# Side-chain replacements in a nanobody directed at an archaeal ACT domain-containing protein

The target was an ACT domain-containing protein from Archaea.

Target sequence: MGMVESYRATIEWVGPAKLGTILLSAASRPGCSANLIETGGEVRLIVTIEDESIQSLRDTVDDLMVALADIEENDQ

Starting nanobody, numbered sequentially along the chain: QLQLVESGGGLVQAGGSLRLSCTASGSIGLAGWFRQGPGKEREFVAVIRWSGTMTYYVDSVKGRFTISRDNAKNTLYLQMNSLKSEDTAVYYCAAREPGSREWDYWGKGTRVTVSS

This is the structural model for those sequences.
């Protein structure tokens, strides 16, 4: 137990497995924990972001939201 | 231009519930709720991709707040349950058009006060 205080956010996405694998790779960053879970023919991507700074957490989440949305939009 | 109009704020006792609404006048890519408590910076609360495939929550509200949208009414919702005094803030609806990289559209905010 080394941590005293931290801030955390969770991103969830549901969709096709192929796209989920791409999003998982994009979410693999320092301070982020990403997992895929199979759910009946789809996958659920869960990304947990932790940071000691609320502003840094927000910046990381904003960057991820943009990146993941861009990938999903380009999978037209 | 995309216009956002919030409603649903008010005074509620701790442990209570409120539902915020935000009606949009145009196309939405990402939409979400931010909040600003007294003496604090505006912070992220929850975001949804309008397709319905992706949601985000800050951990302090996960399990208590649920973001959703209604395509027919072009309306974003935030269901807030098990409210705590720490949830006291002005809540802002925000949105991005499809393909946008910025939170360019903001509502004027709706005040939520949680009393003990």
């Amino acid at each position: 137990m080394g941590m005293v205080e931290s801030y955390r956010a969770t991103i969830e996405w549901v969709g096709p497995a192929k796209l989920g694998t791409i999003l998982l790779s994009a979410a693999s960053r320092p301070g982020c924990s990403a997992n895929l879970i199979e759910t009946g023919g789809e996958v659920r991507l869960i990304v947990t972001i932790e940071d000691e700074s609320i502003q840094s957490l927000r910046d990381t989440v904003d960057d991820l939201m943009v990146a993941l949305a861009d990938i999903e939009e380009n999978d037209q | 231009q995309l216009q956002l109009v919030e409603s649903g704020g008010g005074l509620v006792q701790a442990g209570g519930s409120l539902r915020l609404s935000c009606t949009a006048s145009g196309s939405i890519g990402l939409a979400g709720w931010f909040r600003q408590g007294p003496g604090k910076e505006r912070e992220f609360v929850a975001v949804i991709r309008w397709s319905g495939t992706m949601t985000y929550y800050v951990d302090s509200v996960k399990g208590r707040f649920t973001i959703s949208r209604d395509n027919a009414k072009n309306t974003l919702y935030l269901q807030m349950n098990s409210l705590k005094s720490e949830d006291t803030a002005v809540y802002y609806c925000a949105a991005r058009e499809p393909g946008s990289r910025e939170w360019d559209y903001w509502g004027k905010g709706t005040r939520v006060t949680v009393s003990s």

All structures, and all verdicts on whether binding rose, fell or held, were computed rather than measured.

## 1. Proline 98 to arginine

The first mutant changed proline 98, in the binder's third complementarity-determining region (CDR3), to arginine. The proline had only grazed target Glu73. Predicted affinity improved, and the mutant became the incumbent, the design on which further replacements were made and judged.

Arg98 also made only marginal contact with Glu73, while binder Tyr57, Asp59 and Lys62 lost contacts with target Thr10 and Arg8. The contacts therefore did not explain the gain, although a positive charge near the acidic glutamate may have helped.

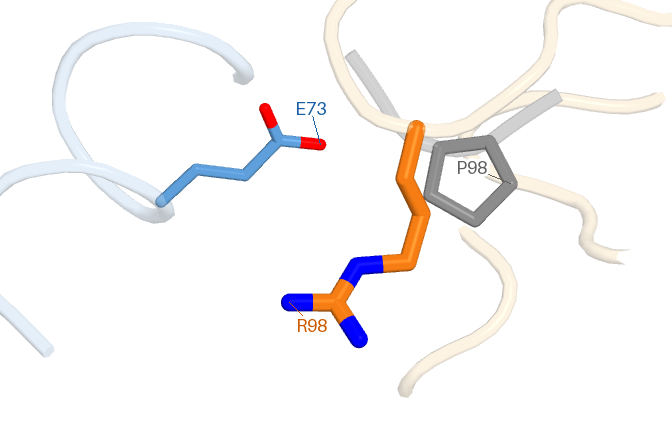
Proline 98 to arginine beside target Glu73, with the old side chain in gray, the new one in orange and the target in blue. Dashes in these pictures mark polar contacts in a single prediction; the text counts only contacts that most of the models share.

## 2. Threonine 55 to arginine and tyrosine 56 to glutamine

Both replacements lay in the binder strand following CDR2. Thr55 had formed a backbone hydrogen bond with target Glu12, and Tyr56 had rested against target Ala9, Ile11, Val61 and Met65. Relative to the incumbent, computed affinity decreased sharply.

The mutant could not be placed reliably on the target. A polar glutamine plausibly suited that hydrophobic patch poorly, but its effect was not separated from that of the arginine.

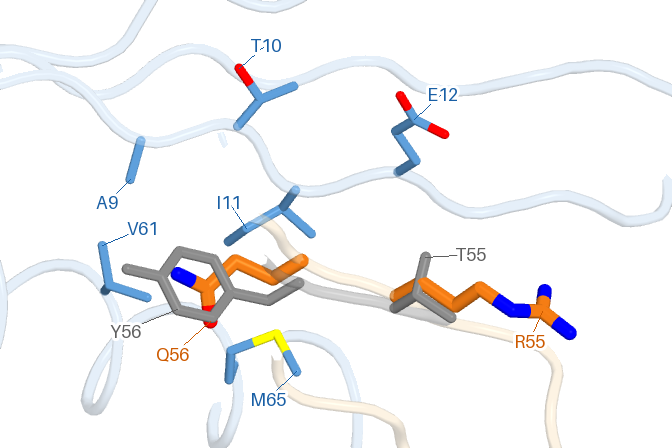
Tyrosine 56 to glutamine and threonine 55 to arginine, with target Ala9, Ile11, Glu12, Val61 and Met65.

## 3. Leucine 30 to valine and arginine 101 to lysine

Binder Leu30, in CDR1, had lain against target Ala69, and Arg101, in CDR3, had brushed target Val66. Changing them to valine and lysine was predicted to hurt binding.

No dependable binding geometry emerged. Both replacements kept the chemical class but shortened the side chain, so lost reach at either site was a possible cause.

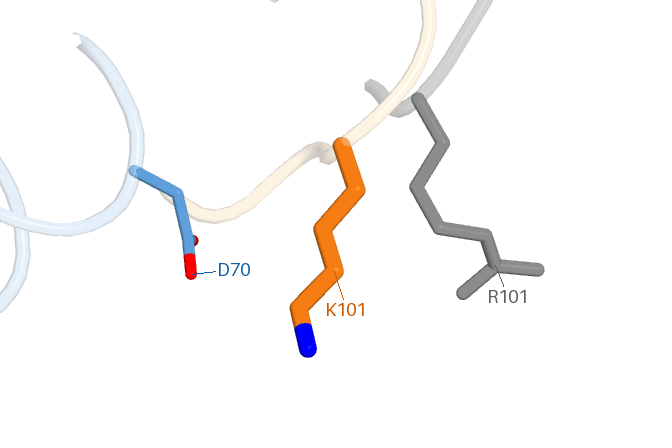
Arginine 101 to lysine, with target Asp70.

## 4. Threonine 53 to lysine

In the binder's CDR2, Thr53 had paired its backbone with that of target Val14, while touching and hydrogen bonding to target Glu72. On this prediction, lysine would make binding much weaker.

The modelled complex was too uncertain to yield contacts. A nearby glutamate was apparently not enough to make lysine favorable, perhaps because the site required a short side chain bearing a hydroxyl.

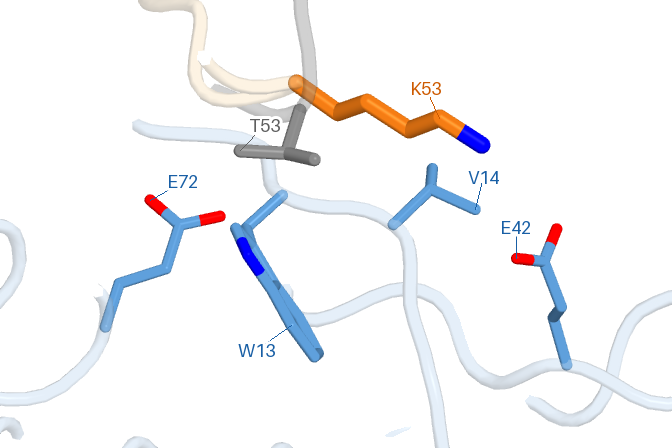
Threonine 53 to lysine, with target Trp13, Val14, Glu42 and Glu72.

## 5. Arginine 49 to proline and serine 51 to alanine

Arg49, in the binder's CDR2, had formed salt bridges with target Glu72 and Glu73 and leaned on Ala69. Binder Ser51 had only just reached Glu72. Predicted affinity after the two replacements was greatly reduced.

The binder's position was left unresolved. Proline cannot form salt bridges and restricts the backbone, which made it the likelier cause, although a contribution from alanine could not be excluded.

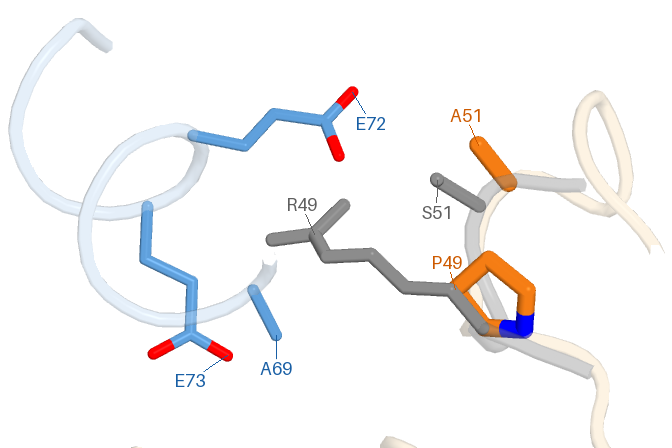
Arginine 49 to proline and serine 51 to alanine, laid onto the earlier design's pose, with target Ala69, Glu72 and Glu73.

## 6. Threonine 53 to tyrosine and glycine 99 to tyrosine

This mutant placed tyrosine at binder Thr53, the partner of target Val14 and Glu72, and at Gly99, a CDR3 residue at the fringe of target Glu73. Against the incumbent, modelled affinity decreased steeply.

No trustworthy arrangement of the chains was obtained. A ring at position 53 may have crowded the site, or losing glycine may have strained CDR3.

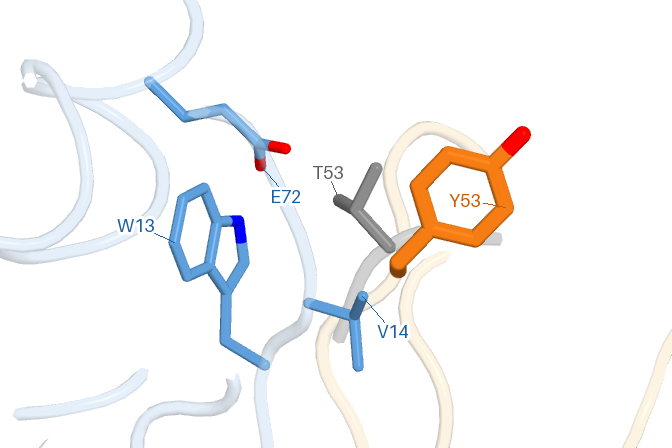
Threonine 53 to tyrosine, with target Trp13, Val14 and Glu72.

## 7. Tyrosine 56 to histidine and arginine 101 to lysine

Binder Tyr56 had covered target Ala9, Ile11, Val61 and Met65, where strand meets helix, whereas Arg101 had scarcely met target Val66. The change to histidine and lysine was expected to hurt binding severely.

The new contacts could not be established. Histidine retains a ring but is more polar, and may have matched the nonpolar patch badly. The lysine, also present in mutant 3, could have shared responsibility.

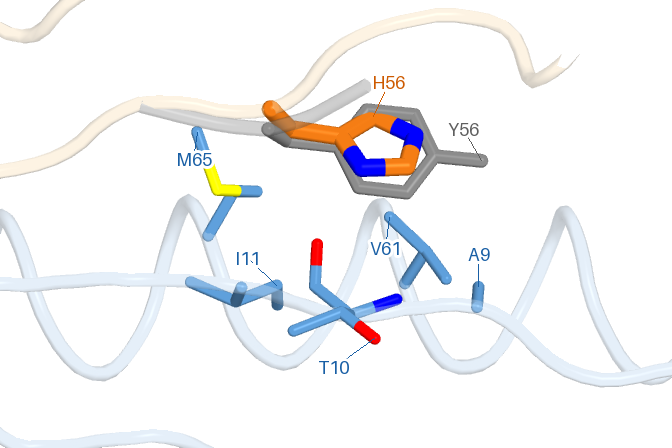
Tyrosine 56 to histidine, with target Ala9, Ile11, Val61 and Met65.

## 8. Threonine 53 to serine and arginine 96 to histidine

Binder Thr53 had hydrogen bonded to target Val14 and Glu72. Arg96, in CDR3, had lain on target Val66 and formed a salt bridge with target Asp70. On this prediction, serine and histidine together would make binding weaker.

The binding mode was uncertain. Serine preserves the hydroxyl, whereas histidine is shorter than arginine and mostly uncharged, so loss of the salt bridge was a reasonable but unproven explanation.

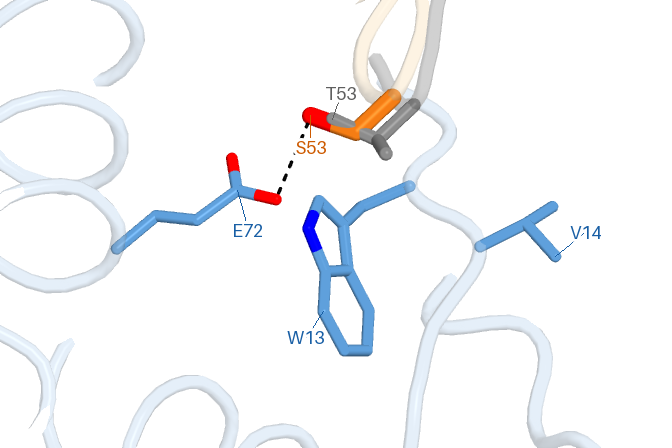
Threonine 53 to serine, with target Trp13, Val14 and Glu72.

## 9. Methionine 54 to phenylalanine

Met54, at the end of the binder's CDR2, had nestled among target Ile11, Trp13, Met65 and Leu68. With phenylalanine in its place, predicted affinity was reduced.

The complex was not modelled with any assurance. Since both residues are hydrophobic, shape was the probable difficulty: flexible methionine can follow a groove that a rigid ring cannot.

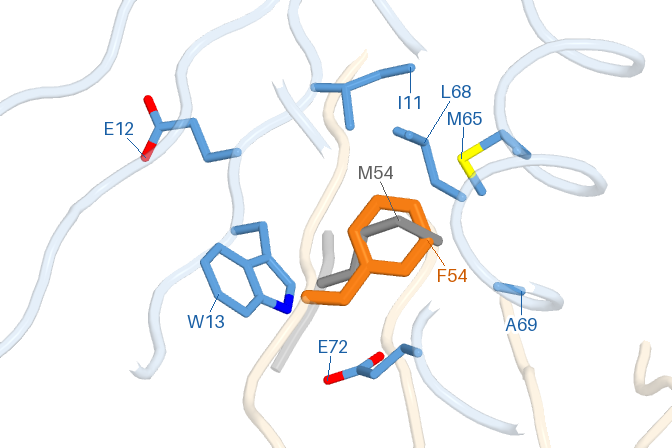
Methionine 54 to phenylalanine, with target Ile11, Trp13, Met65 and Leu68.

## 10. Serine 51 to asparagine and threonine 55 to isoleucine

Binder Ser51 had made glancing contact with target Glu72, and Thr55 had bonded to target Glu12 through the backbone. With asparagine and isoleucine at these positions, computed affinity fell far below that of the incumbent.

No reliable placement was found. Neither replacement removes the groups needed for backbone pairing, so the earlier contacts offered no clear explanation.

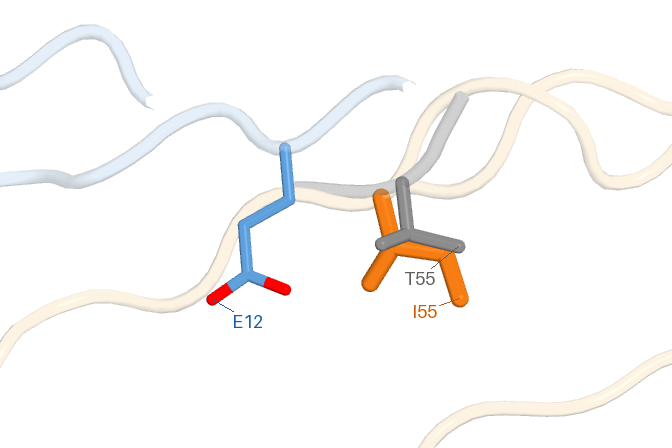
Threonine 55 to isoleucine, with target Glu12.

## 11. Tryptophan 50 to arginine

Trp50 lay in the binder's CDR2 and had no consistent contact with the target. The change to arginine was predicted to hurt binding badly.

The mutant adopted no well-defined position, and no direct contact accounted for the loss. Tryptophan may have supported the loop that presented binder Arg49 and Thr53.

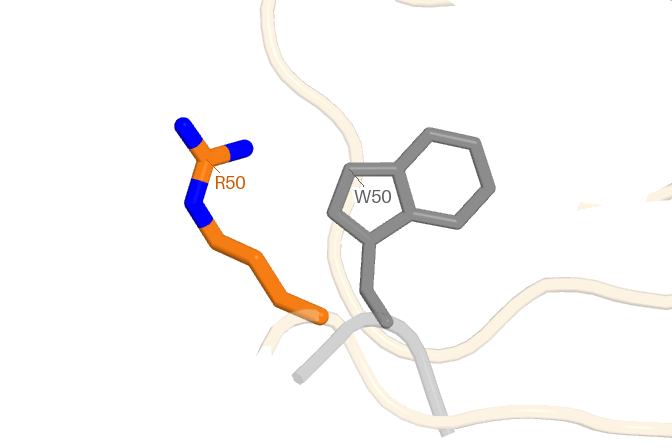
Tryptophan 50 to arginine, with no target residue near enough to be drawn.

## 12. Arginine 49 to glutamate

This replacement reversed the charge of binder Arg49, which had touched target Ala69 and paired with Glu72 and Glu73. By the calculation, glutamate would make binding far weaker.

Although the structure was too doubtful to interpret, the chemistry suggested a cause. A carboxylate would forfeit the salt bridges and be repelled by this acidic stretch of the target helix.

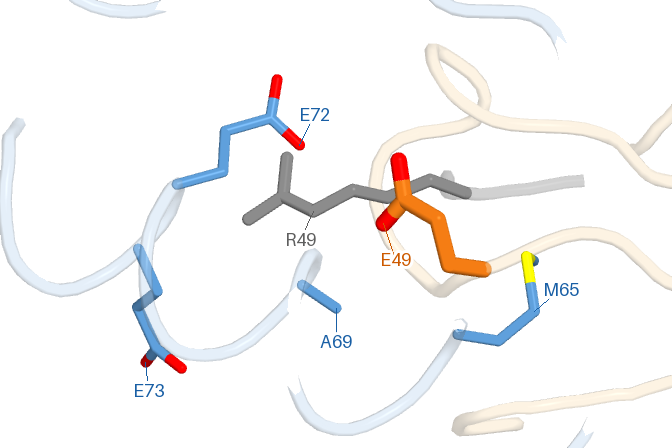
Arginine 49 to glutamate, with target Met65, Ala69, Glu72 and Glu73.

## 13. Valine 47 to tyrosine

Val47, in the binder strand leading into CDR2, had rested on target Met65. Expected affinity after its replacement by tyrosine was reduced, and the incumbent still carried Arg98 as its only change.

The contacts of the tyrosine could not be assigned. Its much larger side chain may have held the target helix away from the binder.

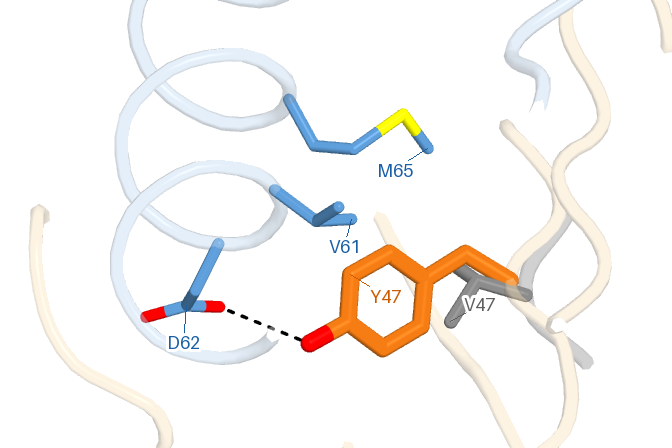
Valine 47 to tyrosine, with target Val61, Asp62 and Met65.

## 14. Tyrosine 56 to valine

Binder Tyr56, which had contacted target Ala9, Ile11, Val61 and Met65, was changed to valine. Predicted affinity increased greatly over that of the incumbent, and this mutant took its place, carrying Val56 and Arg98 forward.

Val56 touched only Ile11 and Met65, but binder Phe44 now reached target Ala9. Binder Tyr57 and Asp59 also regained their backbone hydrogen bonds with target Thr10 and Arg8, respectively. Valine is compact, hydrophobic and well suited to β-strands, and it probably let the two strands lie closer while keeping the patch covered. A residue that touched less of the target could thus allow its neighbors to touch more.

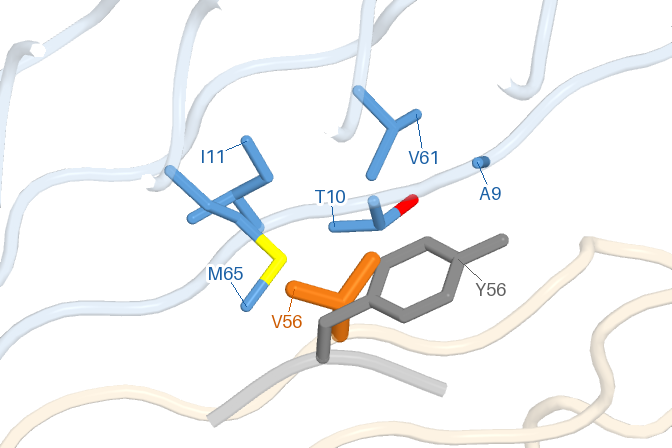
Tyrosine 56 to valine, with target Ala9, Thr10, Ile11, Val61 and Met65.

## 15. Methionine 54 to phenylalanine, with Val56 present

In the new incumbent, binder Met54 had contacted target Ile11, Trp13 and Leu68. The change to phenylalanine hurt predicted binding.

The ring kept Trp13 and met target Met65 and Ala69, but lost Ile11 and Leu68. Elsewhere, binder Glu43 reached target Ile54, and Arg98 no longer lay against target Glu73. This shift supported the inference from mutant 9 that the ring fitted the groove less well than methionine.

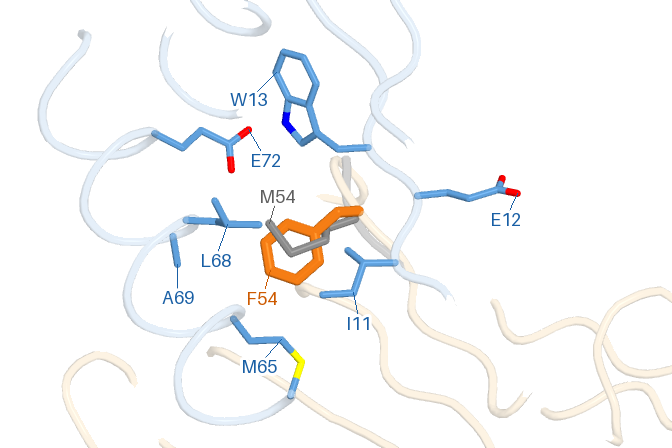
Methionine 54 to phenylalanine, with target Ile11, Trp13, Met65, Leu68 and Ala69.

## 16. Tryptophan 50 to arginine, with Val56 present

Binder Trp50, still without a lasting target contact, was again changed to arginine. On this prediction, binding would be weaker.

Arg50 did not engage the target either. Binder Thr53 and Arg98 lost their close fit against target Glu72 and Glu73, while binder Glu43 and Phe44 gained contact with target Ile54 and Leu57. The redistribution suggested an indirect effect on how the nanobody sat.

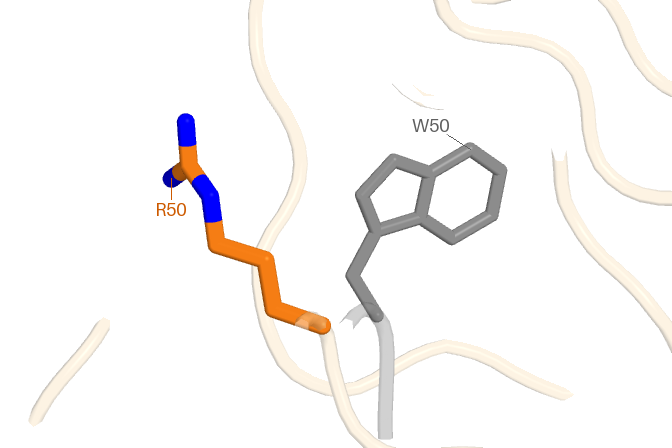
Tryptophan 50 to arginine, with no target residue within drawing range.

## 17. Threonine 55 to arginine

Binder Thr55, the backbone partner of target Glu12, was this time changed to arginine alone. Predicted affinity was essentially unchanged, and the incumbent kept threonine.

Arg55 made the same backbone hydrogen bond and added no salt bridge, which probably explained the neutral result. This tolerance pointed toward glutamine 56 as the liability in mutant 2, although the background had since changed.

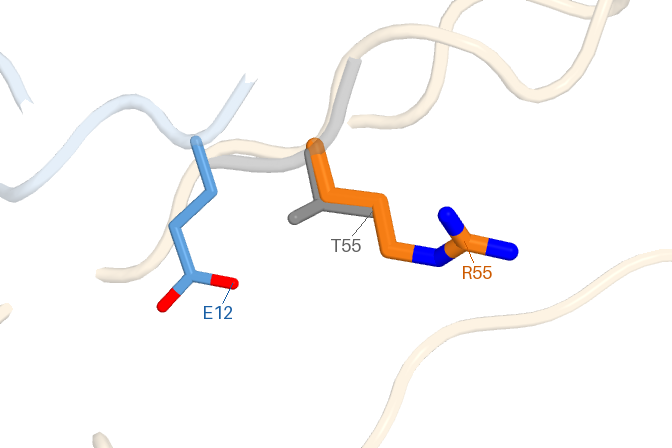
Threonine 55 to arginine, with target Glu12.

## 18. Arginine 49 to glycine

Glycine removed the side chain of binder Arg49, which had lain along target Ala69, Glu72 and Glu73 and formed salt bridges with the glutamates. With the incumbent as reference, computed affinity decreased.

Gly49 merely skimmed target Met65, and binder Thr53 no longer pressed against Glu72. A new salt bridge between binder Lys62 and target Glu12 apparently did not compensate. Together with the proline and glutamate mutants, this implied a need for the charge and reach of arginine.

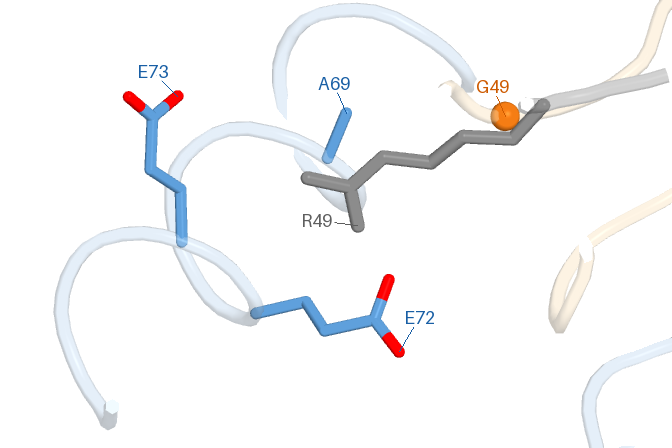
Arginine 49 to glycine, with target Ala69, Glu72 and Glu73.

## 19. Isoleucine 28 to methionine and threonine 53 to serine

Ile28, in the binder's CDR1, had made no persistent target contact, while Thr53 had hydrogen bonded to target Val14 and Glu72 and rested against the latter. The change to methionine and serine was predicted to help binding, and both replacements were kept.

Met28 likewise found no steady partner. Ser53 preserved the hydrogen bonds but gave up the packing against Glu72. These contacts did not explain the gain, and neither replacement could be credited alone.

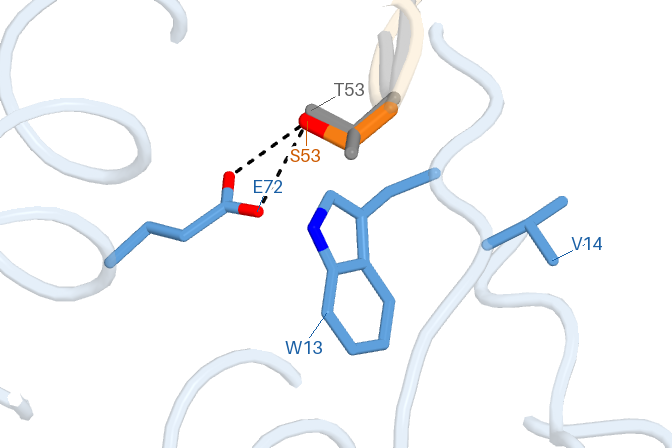
Threonine 53 to serine, with target Trp13, Val14 and Glu72.

## The resulting design and the preferences of the target

The best design was mutant 19, which combined isoleucine 28 to methionine, threonine 53 to serine, tyrosine 56 to valine and proline 98 to arginine. Its predicted binding was far better than that of the starting nanobody, although its interface was modelled with only moderate confidence.

Final sequence: QLQLVESGGGLVQAGGSLRLSCTASGSMGLAGWFRQGPGKEREFVAVIRWSGSMTVYVDSVKGRFTISRDNAKNTLYLQMNSLKSEDTAVYYCAARERGSREWDYWGKGTRVTVSS

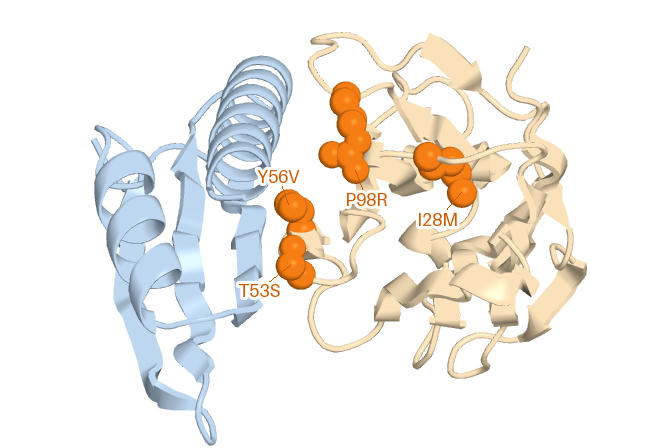
The final complex, with the target in pale blue, the binder in pale orange and the side chains that differ from the start as orange spheres.

The predictions favored a binder that paired with the target's strand, joining the backbones of binder residues 53, 55, 57 and 59 to target Val14, Glu12, Thr10 and Arg8. Beside that strand, they favored compact or flexible hydrophobic side chains: Val47 on target Met65, Val56 on Ile11 and Met65, and Met54 among Ile11, Trp13, Met65 and Leu68. Binder Phe44 extended this surface to target Ala9. Position 53 suited a small hydroxyl-bearing residue directed at target Glu72, whereas position 55 accepted either threonine or arginine.

Along the acidic target helix, the favored design presented positive charge, with binder Arg49 facing Glu72 and Glu73, Arg98 facing Glu73, and Arg96 finally pairing with Asp62. The predictions argued against removing or reversing the charge at binder position 49, placing aromatic rings at 47 or 54, lengthening the side chain at 53, or exchanging Trp50 for arginine despite its lack of steady contact. Polar residues at 56 also appeared unfavorable, though only in double mutants, and the clearest single gain came from a small hydrophobic residue there.